Mutations in a minibinder against a plasmid maintenance system killer protein

The target was the plasmid maintenance system killer protein from the Parcubacteria group.

Target sequence: MEISFKNEKLKKLCEDYHDLSREYGNKQAEKIMQRIRELQAFENLYDASKLPQLKLHPLKGNYSGCFAVNLIQPYRMIFEPLNGAVADYTTITKIKIIEPRTDYH

Starting binder sequence: MKSFKKNYDKKLAEKLRRRTKKFIENGKKQTEKMKQKLLKLARKTFPGDPEVQESFALMIKPIDFLIKNGLPGLSNDSLKDDLDEFFAAV

Predicted starting complex, target first:
């Protein structure tokens, strides 16, 4: 999928393993970079839904319209779809990373 | 029930798990032949379950992306932890 970020600061943080590791620790930084690469390698959001370890699910409340995937518990990555329809994950091919790591429920 | 008490060959599943860990450890030395051997073993391990076979193939896909793009900093441990979660869920 095409991956973008909420802002340029977040993009630069997620592109630099050393800075990401300083912010979140080595293990979470590795998982964050792995999740981004996985999402890049998938054709659409339906591919992500097929992997049980991702625990892909839609969010409610302040993040209504967004999705989460698991990192190292209790943390999640939050992103929003930029195209397609929520009723058909195969149509979602562009996403924007909102939170590279959060414990939001 | 979809799978009556997870009716699959446990010895083949352990072999698949071990060989997938070795495939991850090979990193840039990975080949299309190695990947196809893993996918063949996955079909033998989960016969009659095309969803599990597809999910396994999708899990391997980022490793091929790493071969082509050479991304520094990605740890084998993070991939192995997800592999363990995959086998716990099936």
């Amino acid at each position: 999928m095409e991956i973008s970020f909420k802002n340029e600061k977040l993009k630069k943080l997620c592109e630099d393993y050393h800075d990401l590791s300083r912010e979140y620790g080595n293990k979470q930084a590795e998982k964050i970079m792995q999740r981004i690469r996985e999402l890049q390698a998938f054709e659409n959001l339906y591919d992500a839904s097929k992997l049980p370890q991702l625990k892909l699910h839609p969010l409610k409340g302040n993040y209504s319209g967004c999705f989460a995937v698991n990192l190292i518990q209790p943390y999640r990555m939050i992103f929003e779809p930029l195209n397609g329809a929520v009723a058909d994950y195969t149509t979602i091919t562009k996403i924007k990373i909102i939170e590279p790591r959060t414990d939001y429920h | 029930m979809k799978s009556f008490k997870k009716n699959y060959d446990k010895k083949l599943a352990e072999k698949l798990r071990r060989r997938t860990k070795k495939f991850i450890e090979n990193g840039k030395k990975q080949t299309e032949k190695m990947k196809q051997k893993l996918l063949k073993l996955a079909r033998k391990t989960f016969p009659g379950d095309p969803e599990v076979q597809e999910s396994f193939a999708l899990m391997i896909k980022p490793i091929d992306f790493l071969i082509k793009n050479g991304l520094p900093g990605l740890s084998n441990d993070s991939l192995k932890d997800d592999l363990d979660e995959f086998f716990a869920a099936v």

All structures and binding outcomes here were predicted from models of the complex, and none was measured.

The first mutant changed S to P at position 75, a loop serine hydrogen bonded to target E30. The way I see it, this was a non-event for predicted binding. Proline only grazed target E30 and Q34, suggesting that the hydrogen bond mattered little. The starting design remained the parent sequence.

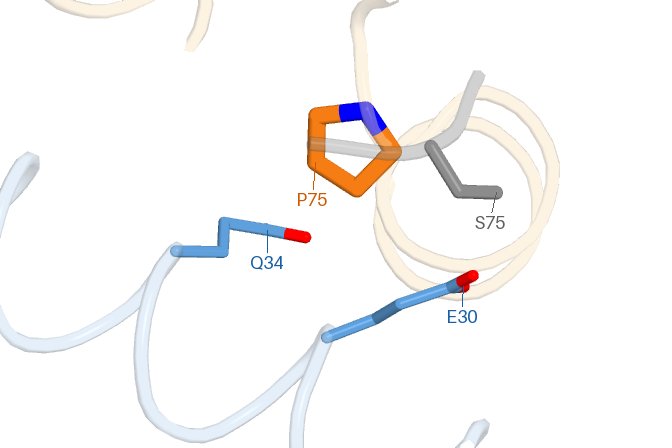
S to P at position 75 near target E30 and Q34, with the old side chain gray, the new one orange and target residues blue. Here and below, any dashes link polar atoms that lie close in one sampled model; only those that persist from model to model count as bonds in the text.

F to Y at position 65 added a hydroxyl to a helix 3 ring resting on target R37. With it, the binder was predicted to grip about the same. Tyrosine kept that contact without gaining a hydrogen bond to the target, and was not retained.

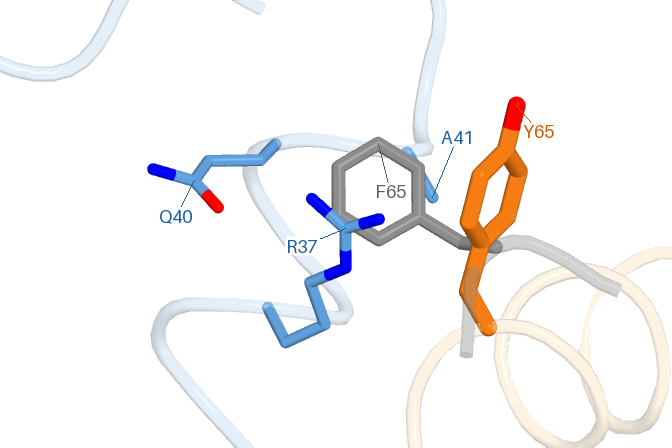
F to Y at position 65, with target R37, Q40 and A41.

L to F at position 71 replaced a loop leucine that lay against target R37. The computed call was favorable. Phenylalanine reached target Y17, E30, M33 and Q34 as well as R37, and the broader coverage may explain the gain. F71 joined the parent sequence.

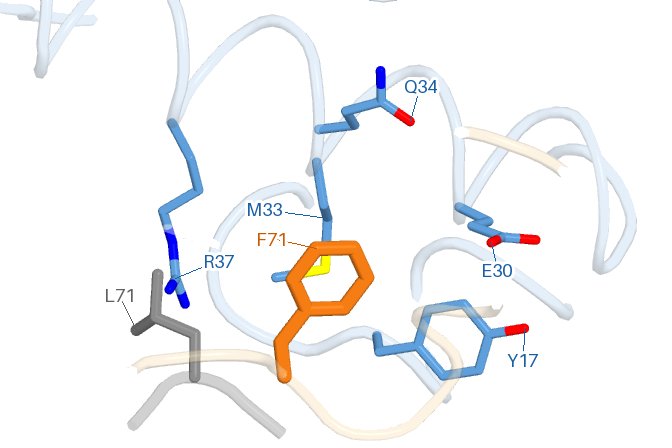
L to F at position 71, with target Y17, E30, M33, Q34 and R37.

L to Y at position 66 altered another leucine touching target R37, this one in helix 3. I read the prediction as a loss for binding. Tyrosine hydrogen bonded to the backbone of target Q34 and E38, but binder M59 and P62 lost contact with target L51 and F42, respectively. The ring may have disturbed how the helix sat, and L66 stayed.

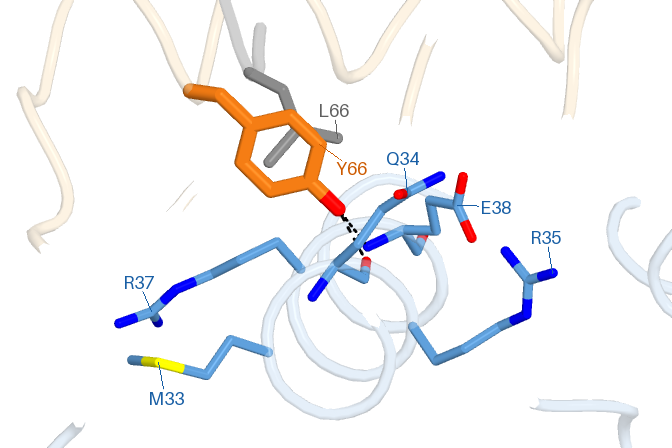
L to Y at position 66, with target Q34, R37 and E38.

P to I at position 62 removed a helix 3 proline that met target E38 and F42. With this mutation, the modeled binder gripped better. Isoleucine kept both partners, and binder L58 now reached target L51. A hydrophobic residue without proline's backbone strain probably suited the helix better. I62 was carried forward.

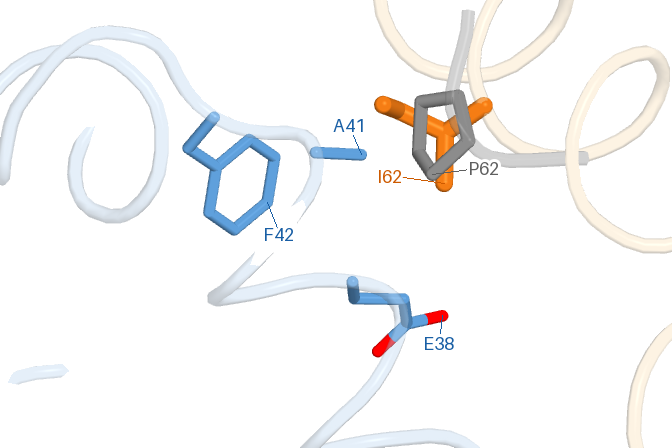
P to I at position 62, with target E38, A41 and F42.

L to W at position 79 enlarged a helix 4 residue that only brushed target Q34. The predicted effect was unfavorable. Tryptophan settled against Q34, but binder L66 lost that partner, and binder S75 and S78 lost contacts with target E30. The bulky ring seemed to displace its neighbors, and was dropped.

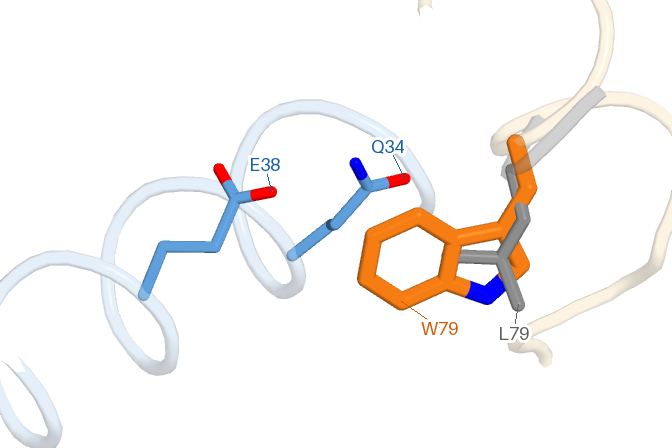
L to W at position 79, with target Q34 and E38.

P to S at position 72 changed a loop residue at the fringe of target Y17 and M33. To me, the prediction was a non-event. Serine made no lasting target contact, so the proline had probably contributed little. The parent sequence was unchanged.

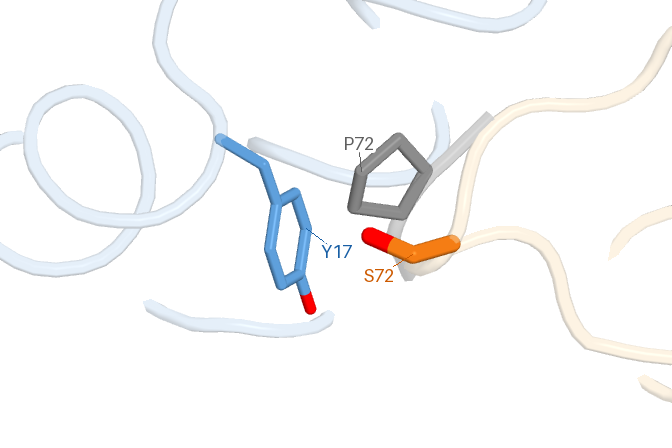
P to S at position 72, with target Y17.

F to E at position 71 put a charge where the ring covered target M33, Q34 and R37. The binder's predicted grip was about the same. Glutamate gave up M33 and Q34 but formed a salt bridge with R37, which perhaps compensated. F71 stayed, although a ring was apparently not essential.

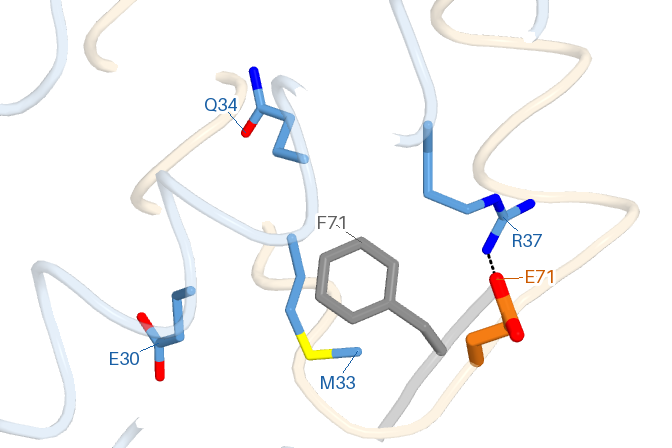
F to E at position 71, with target M33, Q34 and R37.

The next mutant combined F to Y at position 71, L to F at position 79 and F to L at position 86. The old residues had respectively covered target M33, Q34 and R37, skimmed Q34, and rested on P52. The computed call was neutral. Y71 kept only R37, F79 lay against Q34 and hydrogen bonded to it through the backbone, and L86 touched P52 and Q53. Gains and losses may have canceled, and none was kept.

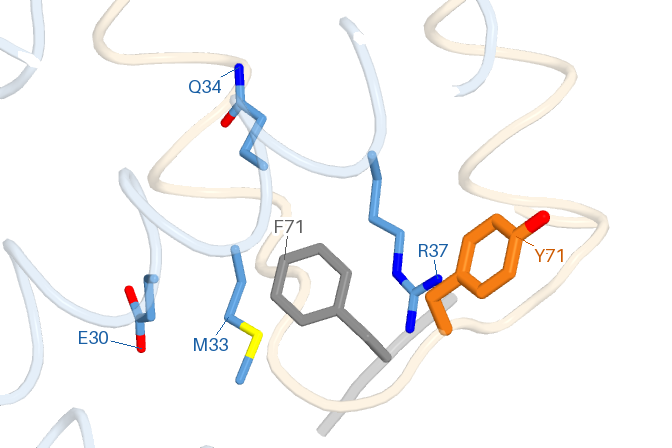
F to Y at position 71, with target E30, M33, Q34 and R37.

L to F at position 66 replaced a leucine now nestled against target Q34, R37 and E38. As I see it, this was a predicted loss. Phenylalanine kept those partners, but binder L58 left target D47 and binder F65 left target A41. As with tyrosine, a ring seemed to fit poorly here, so leucine remained.

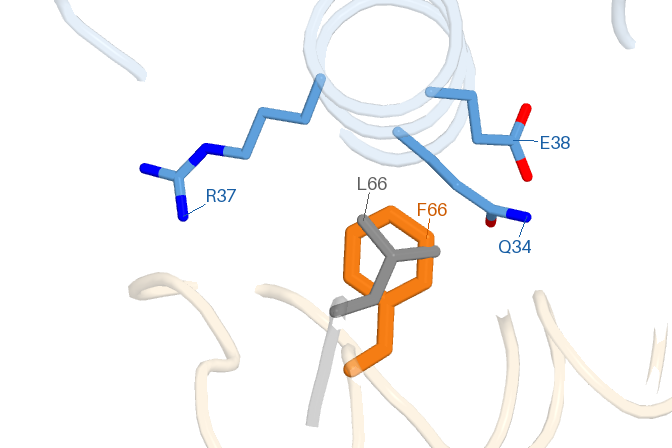
L to F at position 66, with target Q34, R37 and E38.

L to M at position 58, D to E at position 82 and A to K at position 89 came together. L58, in helix 3, had touched target D47, K50 and L51, and A89, in helix 4, target P52. D82 had formed salt bridges with target K31 and R35 and a hydrogen bond with Q34. This mutant was predicted to grip far worse. M58 added target F42 and K89 kept P52, but E82 lost the K31 and Q34 links. The longer acid may have misfit this polar site, though it was not tested alone. All three were discarded.

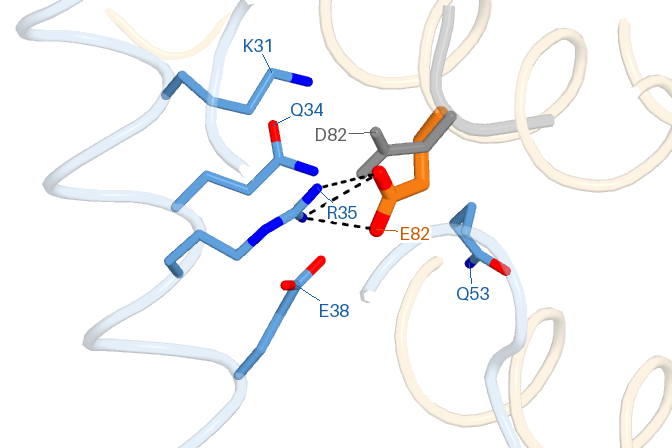
D to E at position 82, with target K31, Q34, R35, E38 and Q53.

Another mutant carried L to F at position 58, N to S at position 69 and G to H at position 73. L58 had lain on target D47, K50 and L51, N69 had no persistent partner, and the loop glycine had scarcely reached target Y17 and E30. The predicted verdict was favorable. F58 added target F42, H73 leaned on target Y17 and M33, and S69 stayed unengaged. Either ring could have helped by covering hydrophobic surface. All three entered the parent sequence.

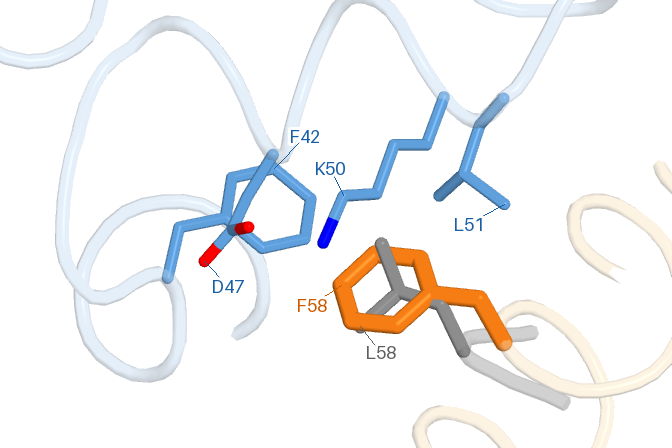
L to F at position 58, with target F42, D47, K50 and L51.

I to M at position 62, F to M at position 65 and E to D at position 85 changed residues touching target F42, A41 and Q53, respectively. I took the prediction as a non-event. Each replacement kept its partner, and M62 also met target E38, suggesting tolerance for similar chemistry. None was adopted.

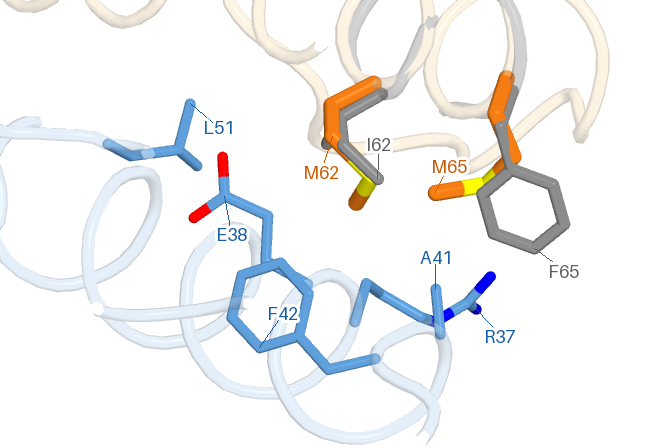
I to M at position 62 and F to M at position 65, with target E38, A41 and F42.

M to Q at position 59, S to V at position 78 and E to W at position 85 followed. M59 had touched target L51 and E85 target Q53, while S78, in helix 4, had hydrogen bonded to target K31 and Q34. The modeled grip became far worse. Q59 kept L51 and hydrogen bonded to Q53, W85 shifted to target Q73, and V78 lost the serine's side-chain hydrogen bonds. Losing that hydroxyl, or placing an amide against L51, could have been costly. The set was rejected.

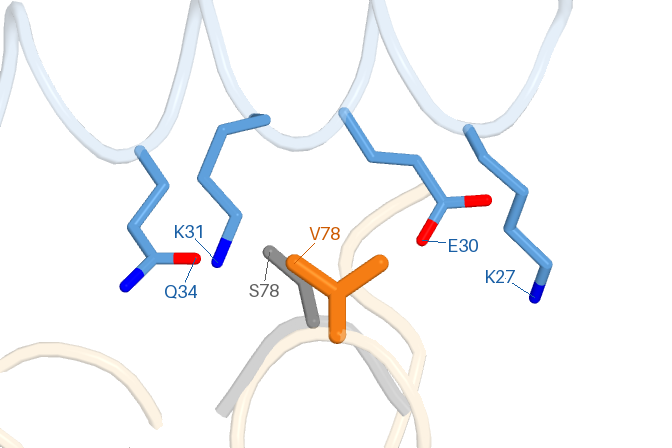
S to V at position 78, with target E30, K31 and Q34.

L to W at position 79, E to Y at position 85 and A to D at position 89 altered helix 4, where L79 had grazed target Q34, E85 met Q53 and A89 met P52. The computed call was strongly unfavorable. W79 lay on Q34 and Y85 on target P52, Q53 and K55, while D89 lost contact. W79 had already hurt alone, and an acid beside nonpolar P52 may have added to the cost. The parent sequence stood.

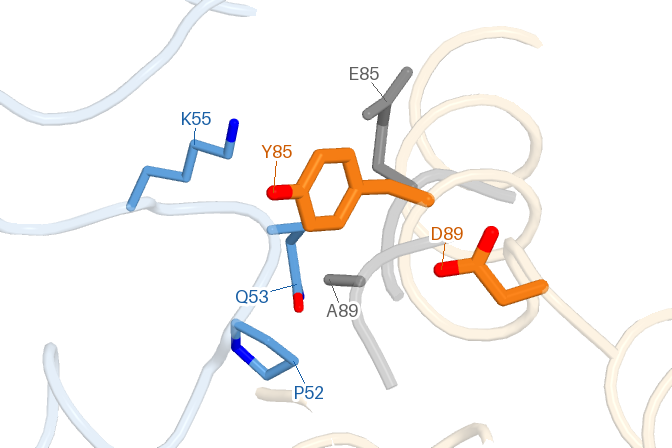
E to Y at position 85 and A to D at position 89, with target P52, Q53 and K55.

E to W at position 85 was then tested alone, replacing the glutamate against target Q53. In my reading, it left predicted binding about the same. Tryptophan touched target Q53 and Q73 without benefit and was not kept. Its earlier triple mutant therefore more likely suffered from Q59 or V78.

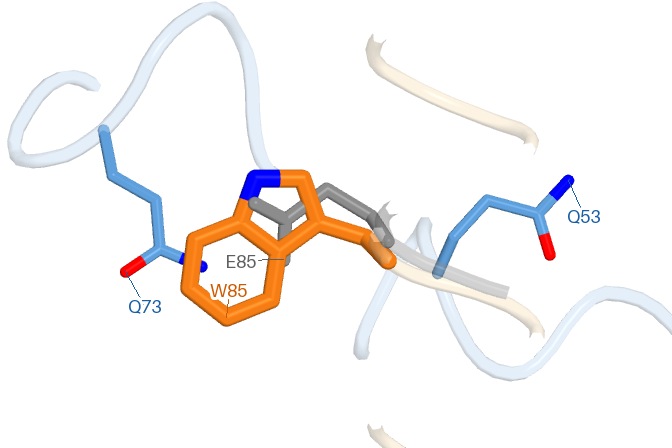
E to W at position 85, with target Q53 and Q73.

F to L at position 58, F to G at position 65 and L to Y at position 66 reworked helix 3. F58 had spanned target F42, D47, K50 and L51, F65 had covered A41, and L66 had met Q34, R37 and E38. The binder was predicted to grip far worse. L58 lost F42, G65 lost contact, and Y66 again hydrogen bonded to the target backbone. Thinner packing and a helix-weakening glycine probably compounded the tyrosine's earlier penalty. None was retained.

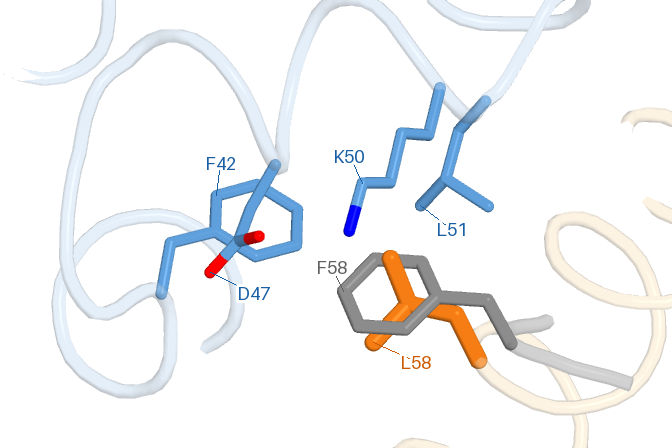
F to L at position 58, with target F42, D47, K50 and L51.

F to V at position 58, I to V at position 62 and D to N at position 82 changed two residues touching target F42 and the aspartate paired with target K31 and R35. The predicted effect was strongly unfavorable. V58 lost target F42 and D47, while V62 kept F42. N82 hydrogen bonded to target Q34, R35 and E38 but could form no salt bridges. Lost bulk, lost charge or both may have been responsible, and the mutant was set aside.

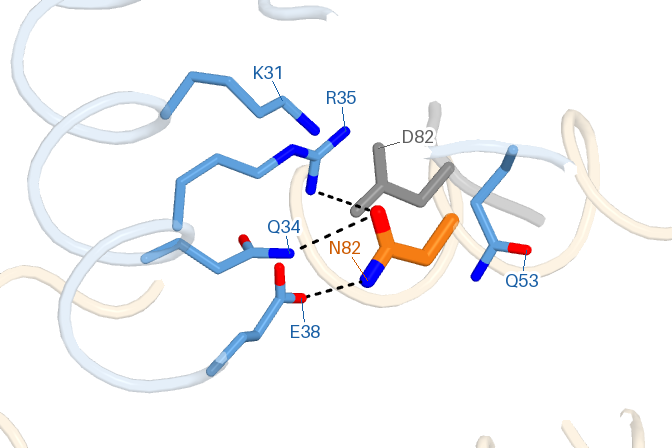
D to N at position 82, with target K31, Q34, R35, E38 and Q53.

The best design carried F58, I62, S69, F71 and H73, and was predicted to bind far better than the start, with a confidently modeled interface.

Final binder sequence: MKSFKKNYDKKLAEKLRRRTKKFIENGKKQTEKMKQKLLKLARKTFPGDPEVQESFAFMIKIIDFLIKSGFPHLSNDSLKDDLDEFFAAV

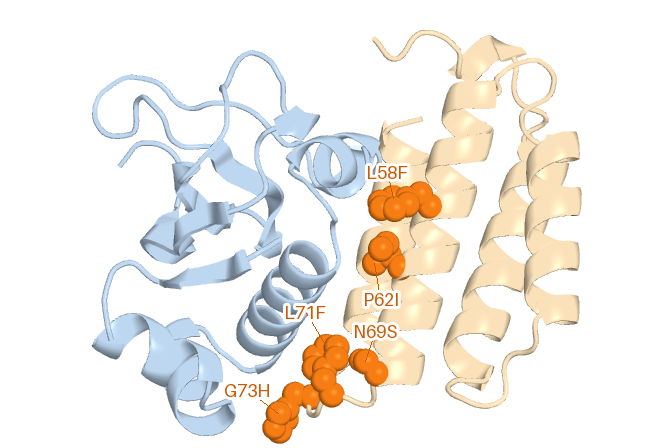
The final complex, with the target pale blue, the binder pale orange and side chains differing from the start as orange spheres.

Overall, the predictions favored hydrophobic binder residues F58, M59 and I62 over target F42 and L51, and leucine at 66 against target Q34, R37 and E38. In the loop, they favored F71 and H73 near target M33, though an acid at 71 paired with target R37 did about as well. On helix 4, they favored keeping S78 and D82 against target K31, Q34 and R35, and A89 against target P52. Support for binder positions 58, 59, 73, 78, 82 and 89 came only from combined mutations. Binder positions 65, 72, 75 and 85 tolerated some substitution. The clearest things to avoid were proline at 62, aromatic rings at 66 and tryptophan at 79, each of which was predicted to do worse than the aliphatic residue in the final design.